The target was an ASCH domain-containing protein from Moraxellaceae, possibly a single domain of it.

Target sequence: MSYWHWYYQAKKTATCTALAWHLEDPLPPVGSLQIITDSHQQPACIIQNTAQFIIRYCDVDADLARQEGEGDLSLDYWQIGHKDFFGRQHCFDPEMWLIFEKFKVIKVL

Starting nanobody (VHH), numbered sequentially along the chain: QVQLVESGGGLVQTGDSLRLSCAASGRIDSKYLMGWFRQAPGKERELVAAILWSGGLTYYADFAKGRFTISRDNAKNMLYLRMSSLKPEDTAVYYCAAGSVSRSSSDPDDYEYWGQGTQVTVSS

Predicted complex (target, then binder):
């Protein structure tokens, strides 16, 4: 599901994925710019990567969960959703490594 | 086959800084996670910090954040841990370890390669 309007409203300032899935694809470096498109593939905003790091699923706190901008922004919502998602991929482990990328909107298009 | 050898441990005072080094022999896979574990007397071995060998993404345990810095030098096959503002609670044997990202965790049994450890003792 695309949450491009969450970028525009600055509610989503981080995103995560499984580290094991990203090992074959390099991340855009910190400081790089990306265009976020809406559901019709029209440019909506430009974001700039401000931080990249790895963290275990079990170490994600309420502040990081809120930054990912999903649901009611709570840690519980984040934990349930990601456990279900990774469980369906048959790879969930509470100590699994995630990549987090933080960003800020620098321009609304 | 990778062999890991730690160095740089010793006796220091509260508030001091210390840099641990880990020399790797052999080729480290670009998709390996390199890490420092520590084990205090009577406690389980715990992950301190980790770094992705190829991309340099890092992890820090809560007790290490703001005080410890993990780094690597791929050209020299070296892993480092700079520890500052040391406390008596940091007293432990520190181990260098490496494991595949898909299998690594906080569980030491998931790591393939280990050094022998270097003792760090922080006096009050």
């Amino acid at each position: 599901m695309s949450y491009w309007h969450w970028y525009y409203q600055a509610k989503k300032t981080a995103t995560c994925t499984a580290l094991a899935w990203h090992l074959e694809d390099p991340l855009p470096p910190v400081g790089s710019l990306q265009i976020i498109t809406d559901s019709h593939q029209q440019p909506a905003c430009i974001i700039q990567n401000t931080a990249q790091f790895i963290i275990r699923y079990c170490d994600v706190d309420a502040d990081l969960a809120r930054q990912e901008g999903e649901g009611d922004l709570s840690l519980d919502y984040w934990q349930i959703g990601h456990k279900d998602f990774f469980g369906r991929q048959h790879c969930f482990d509470p100590e699994m490594w995630l990549i987090f990328e933080k960003f800020k909107v620098i321009k609304v298009l | 086959q990778v062999q890991l050898v730690e160095s740089g441990g010793g006796l220091v005072q509260t508030g001091d800084s210390l840099r641990l080094s880990c020399a790797a022999s052999g080729r480290i896979d670009s998709k390996y996670l390199m890490g420092w574990f520590r084990q205090a007397p009577g406690k389980e071995r715990e992950l301190v910090a980790a770094i992705l060998w190829s991309g340099g993404l890092t992890y820090y345990a809560d007790f290490a954040k703001g005080r410890f810095t993990i780094s690597r030098d791929n050209a020299k096959n070296m892993l480092y841990l700079r520890m500052s503002s040391l406390k008596p609670e940091d007293t432990a044997v520190y181990y260098c370890a490496a494991g595949s990202v898909s299998r690594s965790s906080s569980d030491p049994d998931d790591y393939e390669y280990w050094g022998q450890g270097t003792q760090v003792t922080v006096s009050s």

All structures and outcomes described here are model predictions, and none has been checked by experiment.

## Candidate 1: positions 52 and 104

The first candidate combined L52→R in the binder's CDR2 with S104→T in CDR3. L52 had grazed the target's L19 and L23, and S104 had hydrogen-bonded to its W97. Computed binding went down, and the starting design remained the running best. The model found no reliable placement for the variant. A charge beside two leucines may have been unwelcome, but the threonine could also have contributed.

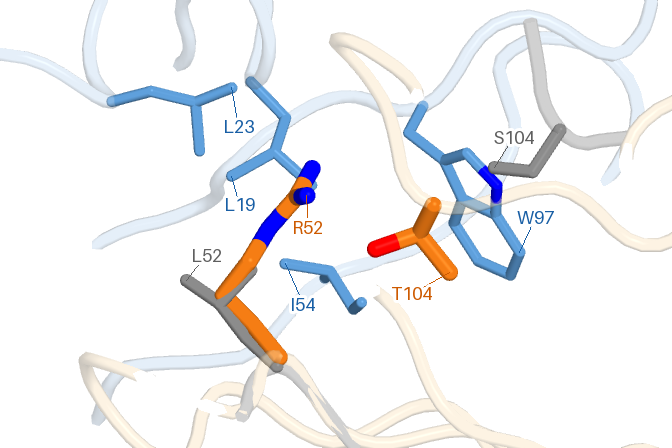
L52→R and S104→T laid onto the earlier pose near target L19, L23, I54 and W97, with old side chains gray, new ones orange and target residues blue. Dashes in these pictures mark polar contacts in a single prediction; the discussion ignores those that don't recur across predictions.

## Candidate 2: position 108

P108→F replaced a CDR3 proline that had no lasting contact with the target. The candidate was predicted to bind more tightly and became the running best. F108 lay against the target's D93 and M96, and the pose shifted: binder V101 reached target A20, while binder S106 lost its hydrogen bond to target R56. The ring's added surface, or the loop's release from proline's constraint, may have allowed a better fit.

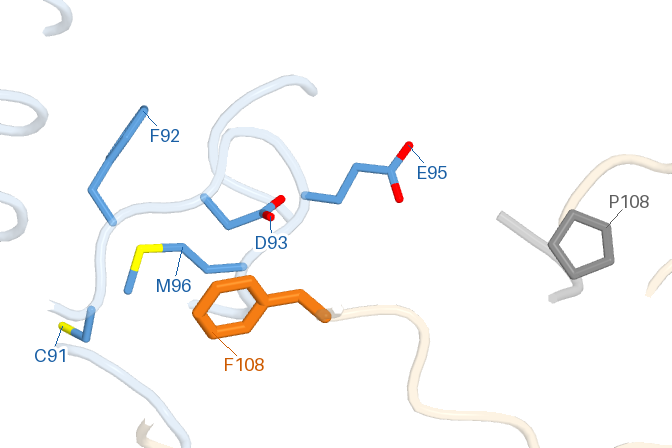
P108→F beside target C91, F92, D93, E95 and M96, with the old binder laid onto the new pose.

## Candidate 3: positions 52, 57 and 108

L52→V, L57→V and F108→W were made together. On the target, L52 had touched L23, L57 had nestled among L27, Q52, I54 and I99, and F108 had met D93 and M96. This candidate scored below the running best.

V52 now touched target L19 and I54, V57 exchanged L27 for F53, and W108 found no steady partner. In the shifted pose, the binder's Y59 lost its contacts with target I55 and D59, and its V101 left A20. New hydrogen bonds to target L23, R56 and W97 apparently did not repay the lost packing.

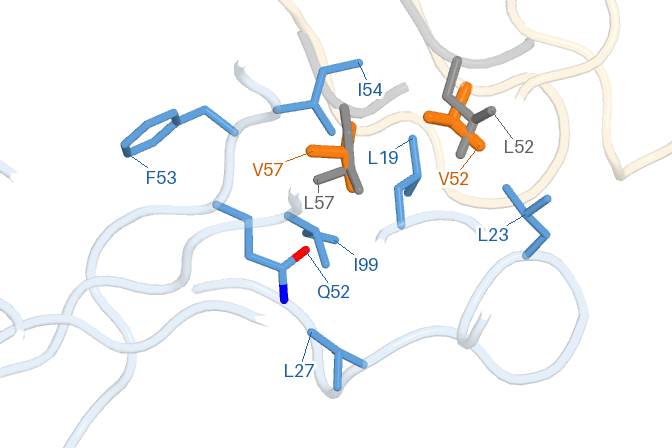
L57→V and L52→V among target L19, L23, L27, Q52, F53, I54 and I99.

## Candidate 4: position 103

R103→K changed a CDR3 arginine that rested on the target's A20. Computed binding was essentially unchanged, and the replacement was not kept. The lysine made no persistent contact, which suggested that touching A20 from here was worth little.

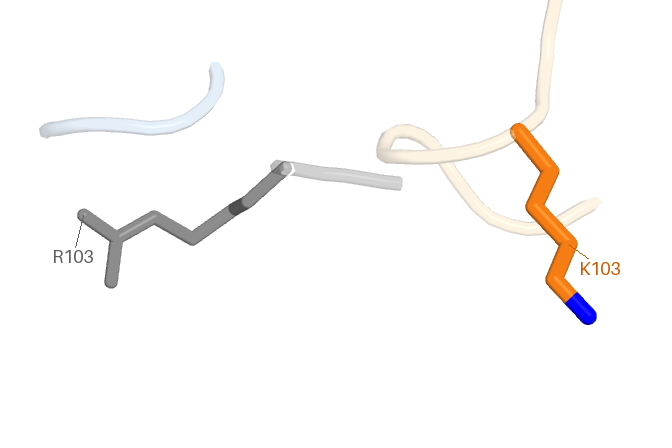
R103→K, with the old binder laid onto the new pose and no target residue near enough to draw.

## Candidate 5: positions 57 and 101

L57→H was paired with V101→A. The leucine had sat among target L27, Q52, I54 and I99, and the valine against target L19, A20 and L23. The candidate came out behind in the prediction, with no dependable pose. A more polar ring and a smaller side chain could each have weakened a largely hydrophobic contact.

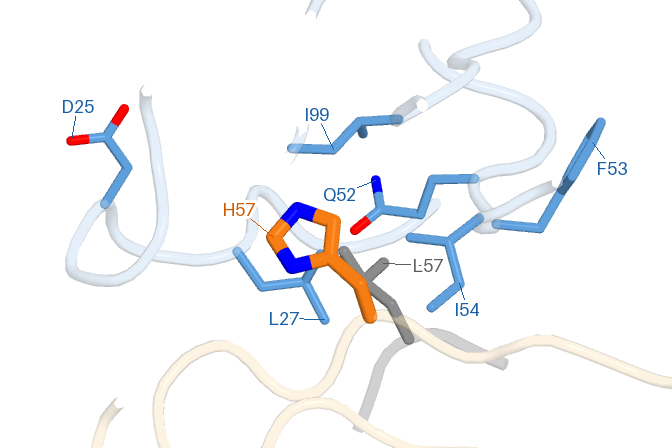
L57→H near target D25, L27, Q52, F53, I54 and I99.

## Candidate 6: position 103

R103→T put a short, uncharged residue in place of the arginine on target A20. It scored level with the running best and was not adopted. Threonine still touched A20. Together with the lysine result, this implied that neither length nor charge mattered much here at this stage.

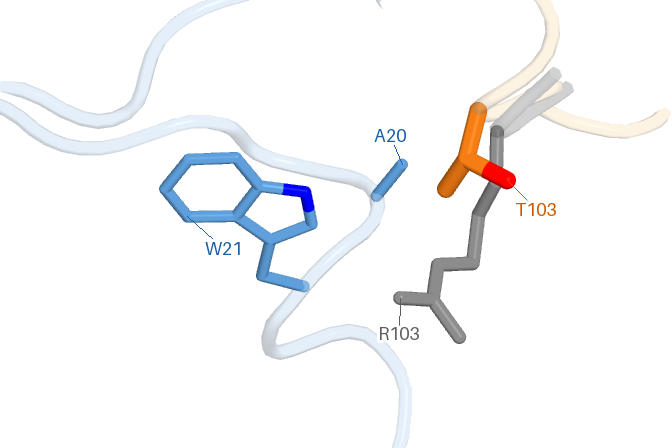
R103→T beside target A20 and W21.

## Candidate 7: position 108

F108→Y added a hydroxyl to the ring that lay on the target's D93 and M96. Predicted binding hardly moved, so phenylalanine stayed. Y108 held no steady contact, while binder S30 gained a hydrogen bond to target E24 and binder Y59 lost one to target D59. The earlier benefit of replacing proline therefore may have owed more to loop shape than to the ring's particular contacts.

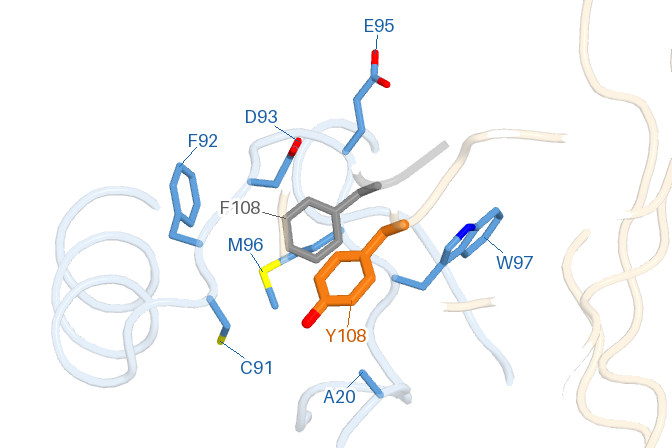
F108→Y with target A20, C91, F92, D93, E95, M96 and W97.

## Candidate 8: positions 57 and 108

L57→T and F108→L altered the binder's contacts with the target's L27, Q52, I54 and I99 and with its D93 and M96, respectively. Computed binding fell sharply, and no trustworthy pose emerged. Threonine probably covered the hydrophobic patch less well than leucine, although the loss of the aromatic ring may have mattered too.

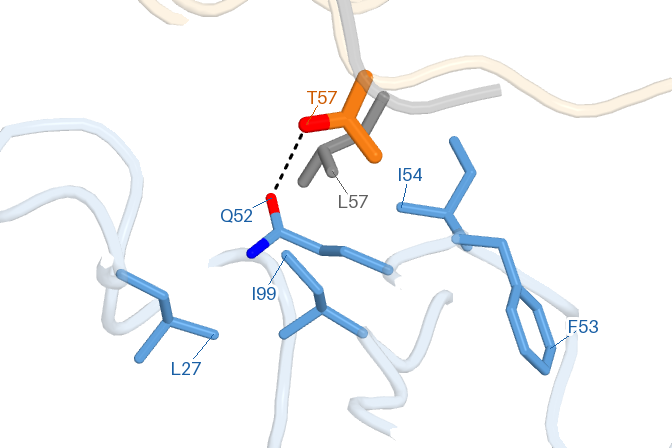
L57→T near target L27, Q52, F53, I54 and I99.

## Candidate 9: positions 58 and 59

T58→V and Y59→R changed neighbors in CDR2. T58 had formed a backbone-to-backbone hydrogen bond with target I54, and Y59 had covered target I54, I55 and W97 while hydrogen-bonding to D59. The candidate was expected to be a much weaker binder and could not be placed with confidence. Valine can make the same backbone bond, so the exchange of an aromatic ring for a charge was the likelier cause.

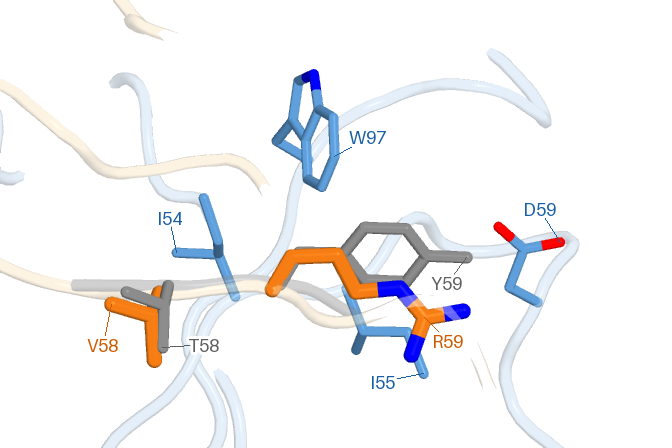
Y59→R and T58→V beside target I54, I55, D59 and W97.

## Candidate 10: positions 59 and 110

Y59→V came with D110→I in CDR3. The tyrosine had spanned target I54, I55, D59 and W97, and the aspartate had hydrogen-bonded to W97. This pair scored far below the running best, leaving the pose uncertain. Valine was plausibly too short to stand in for the ring, though its effect could not be separated from the isoleucine's.

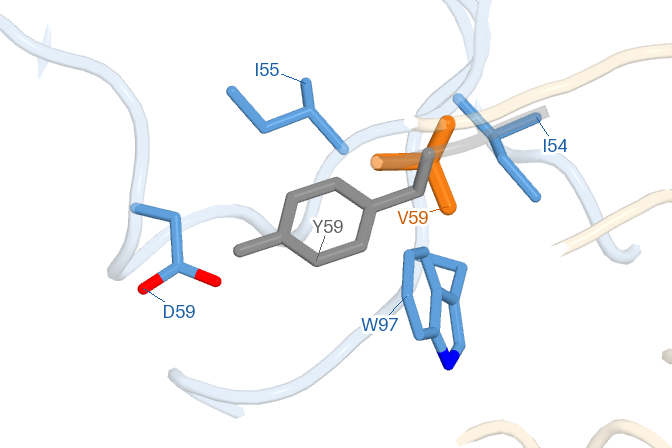
Y59→V near target I54, I55, D59 and W97.

## Candidate 11: positions 52, 103 and 110

L52→E, R103→Y and D110→N replaced residues that had contacted the target's L23, A20 and W97, respectively. The candidate was predicted to bind far more weakly, and the model settled on no convincing complex. Position 103 had tolerated other side chains and asparagine can still hydrogen-bond, so suspicion fell mainly on the charge introduced beside target L23.

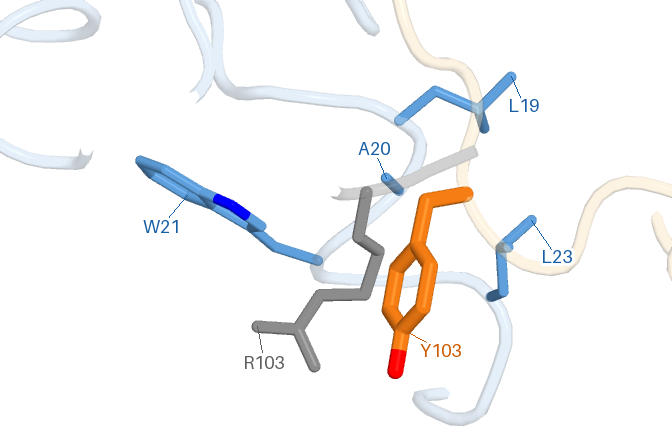
R103→Y laid onto the earlier pose near target L19, A20, W21 and L23.

## Candidate 12: positions 50 and 52

A50→P and L52→F both lay in CDR2, where A50 had brushed target W97 and L52 had leaned on target L23. Computed binding dropped steeply, with no credible pose. Proline may have distorted the binder's strand, or phenylalanine may have been too bulky for the space.

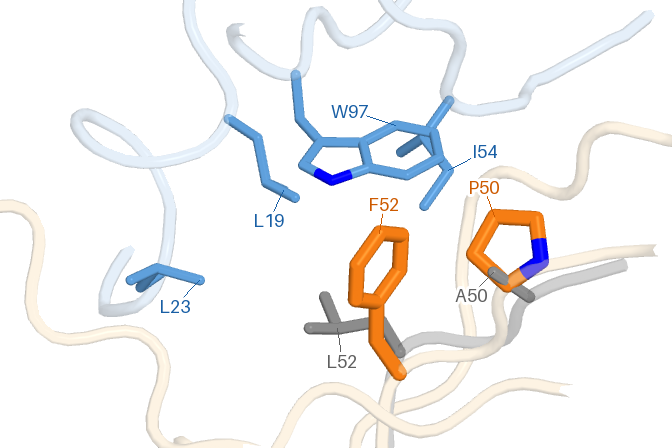
L52→F and A50→P laid onto the earlier pose near target L19, L23, I54 and W97.

## Candidate 13: positions 52 and 108

L52→R was combined with F108→A, exchanging the leucine on target L23 and the ring on target D93 and M96. The candidate came out far behind in the prediction and lacked a reliable pose. Every candidate that altered L52 had now lost ground, consistent with a preference for leucine, but each had carried other replacements too.

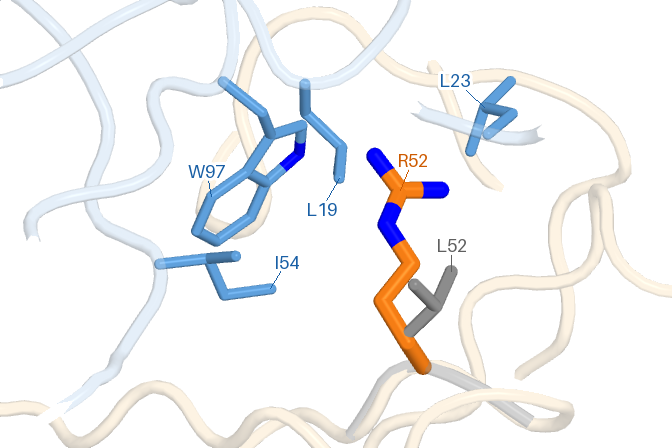
L52→R laid onto the earlier pose near target L19, L23, I54 and W97.

## Candidate 14: positions 31 and 110

K31→R in CDR1 accompanied D110→K. K31 had lain against the target's L23 and E24, forming a salt bridge with the latter, and D110 had hydrogen-bonded to target W97. Computed binding went up, and both replacements entered the running best.

R31 preserved the lysine's contacts. K110 gave up W97, formed a salt bridge with target D93 and rested against E95. Reversing the charge near this acidic loop seemed the likelier source of the gain, although neither replacement was tried alone. The hydrogen bond to W97 was evidently dispensable, so its loss probably did not account for the earlier setbacks involving position 110.

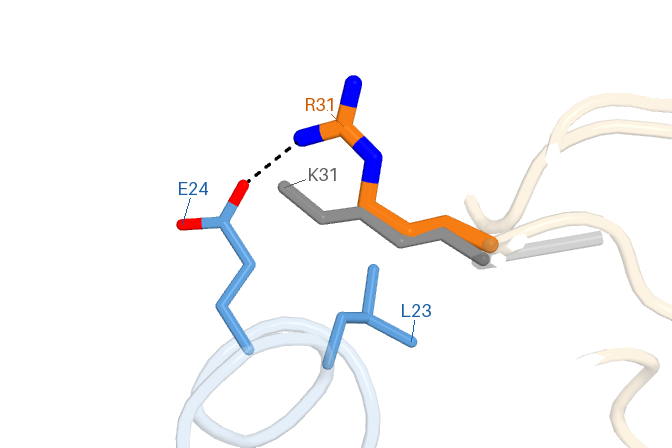
K31→R beside target L23 and E24.

## Candidate 15: positions 31, 59 and 101

R31→N, Y59→M and V101→M touched all three CDRs. On the target, R31 had engaged L23 and E24, Y59 had covered I54, I55, D59 and W97, and V101 had met L19, A20 and L23. A much weaker binder was expected, and no pose was well supported. Asparagine could not keep the salt bridge, and flexible methionines may have fitted less snugly than the residues they replaced.

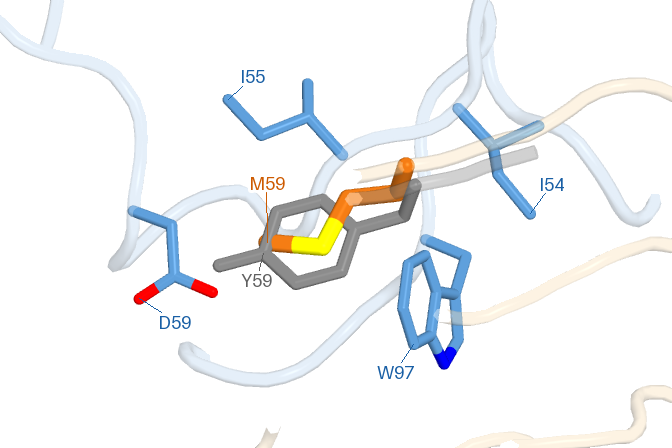
Y59→M near target I54, I55, D59 and W97.

## Candidate 16: positions 33, 105 and 111

The next candidate carried L33→R, S105→R and Y111→F. L33 had pressed on target W97, while S105 had only skimmed target F92 and D93, and Y111 had skimmed W97. It scored well below the running best, by a large margin and without a dependable pose. Burying a charge in place of the leucine on W97 was one plausible cause, and crowding by R105 another.

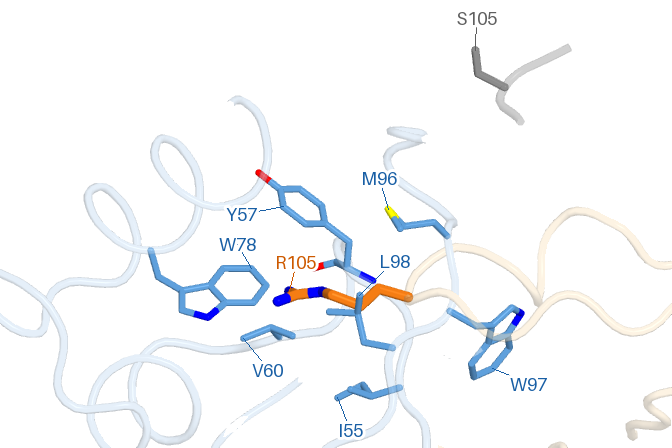
S105→R laid onto the earlier pose near target I55, Y57, V60, W78, M96, W97 and L98.

## Candidate 17: positions 31 and 103

R31→Y and R103→N removed two arginines. R31 had touched target L23 and formed a salt bridge with E24, and R103 had rested on target A20 and hydrogen-bonded to its backbone. The candidate was predicted to bind more weakly.

Y31 still touched L23 and E24, but a hydrogen bond replaced the salt bridge. N103 only grazed target C91, and binder L52 lost contact with L23. Given the earlier tolerance at position 103, the missing charge at 31 was the more likely explanation.

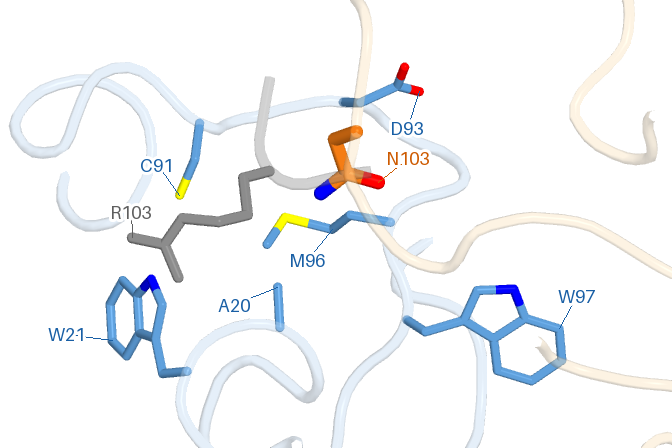
R103→N with target A20, W21, C91, D93, M96 and W97.

## Candidate 18: positions 59 and 104

Y59→E was joined by S104→L. The tyrosine had covered target I54, I55 and W97 and hydrogen-bonded to D59, whereas the serine had barely reached target H90. Computed binding went down a long way, and the pose was unresolved. Glutamate would have removed the ring and brought a negative charge toward D59, though the leucine's share was unknown.

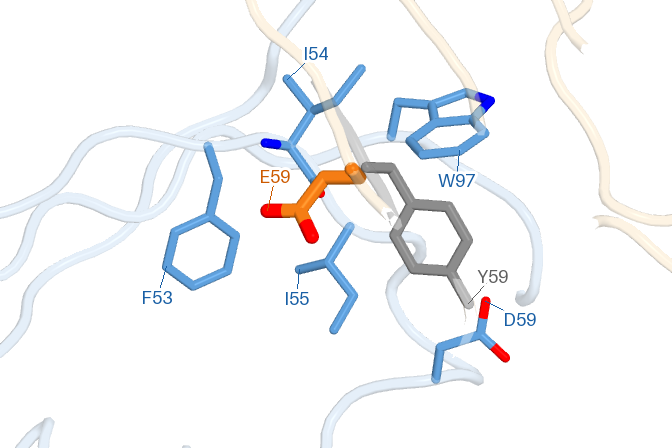
Y59→E laid onto the earlier pose near target F53, I54, I55, D59 and W97.

## Candidate 19: positions 99, 100 and 106

G99→D, S100→R and S106→T changed CDR3 residues that had no steady contact with the target. The candidate came out ahead in the prediction and became the running best.

D99 and R100 made no lasting contact either, and T106 merely brushed target H90. Elsewhere, binder S30 gained a hydrogen bond to target E24, R31 gained one to the backbone of A20, and L52 reached L19. Meanwhile, binder V101 left L19 and R103 lost its hydrogen bond to A20. The new residues' own contacts did not explain the gain, which may have come from a change in loop shape.

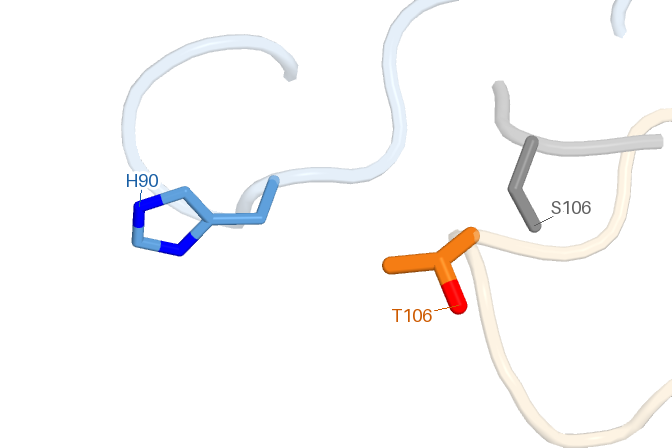
S106→T beside target H90, with the old binder laid onto the new pose.

## The design and its target

The best design overall was candidate 19, carrying K31→R, G99→D, S100→R, S106→T, P108→F and D110→K. It was predicted to bind far more tightly than the starting nanobody, with moderate confidence in the modelled interface.

Final sequence: QVQLVESGGGLVQTGDSLRLSCAASGRIDSRYLMGWFRQAPGKERELVAAILWSGGLTYYADFAKGRFTISRDNAKNMLYLRMSSLKPEDTAVYYCAADRVSRSSTDFDKYEYWGQGTQVTVSS

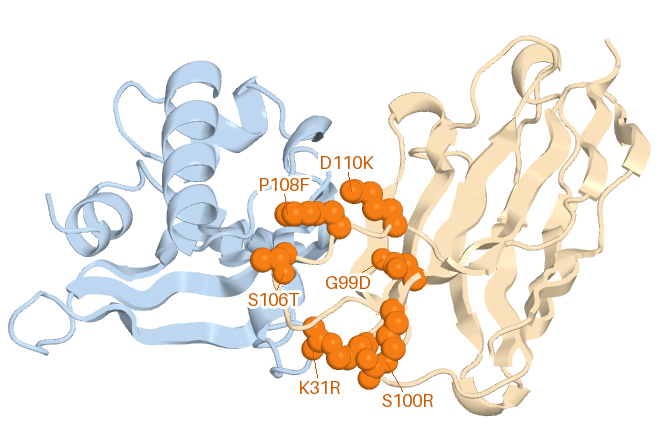
The whole final complex, with the target pale blue, the binder pale orange and side chains that differ from the start as orange spheres.

The predictions favored a hydrophobic center built around CDR2. Binder L57 sat among target L27, Q52, I54 and I99, the backbone of T58 paired with I54, and Y59 covered I54, I55 and W97 while hydrogen-bonding to D59. The binder's L33, L47 and A50 also packed around target W97, and its L52 and V101 together covered target L19, A20 and L23.

At the edges, the predictions favored positive side chains facing the target's acids: arginine or lysine at binder position 31 for E24, and lysine at 110 for D93. Phenylalanine or tyrosine served better than proline at 108, with F108 finally lying against target C91, F92 and D93. Position 103 accepted lysine or threonine earlier on, although its arginine ultimately formed a salt bridge with E24.

The changes to avoid appeared to be charges at binder positions 33, 52 and 59, shorter or more polar residues at 57, and loss of the ring at 59 or the charge at 31. Those warnings remained inferences, because each came from candidates carrying several replacements.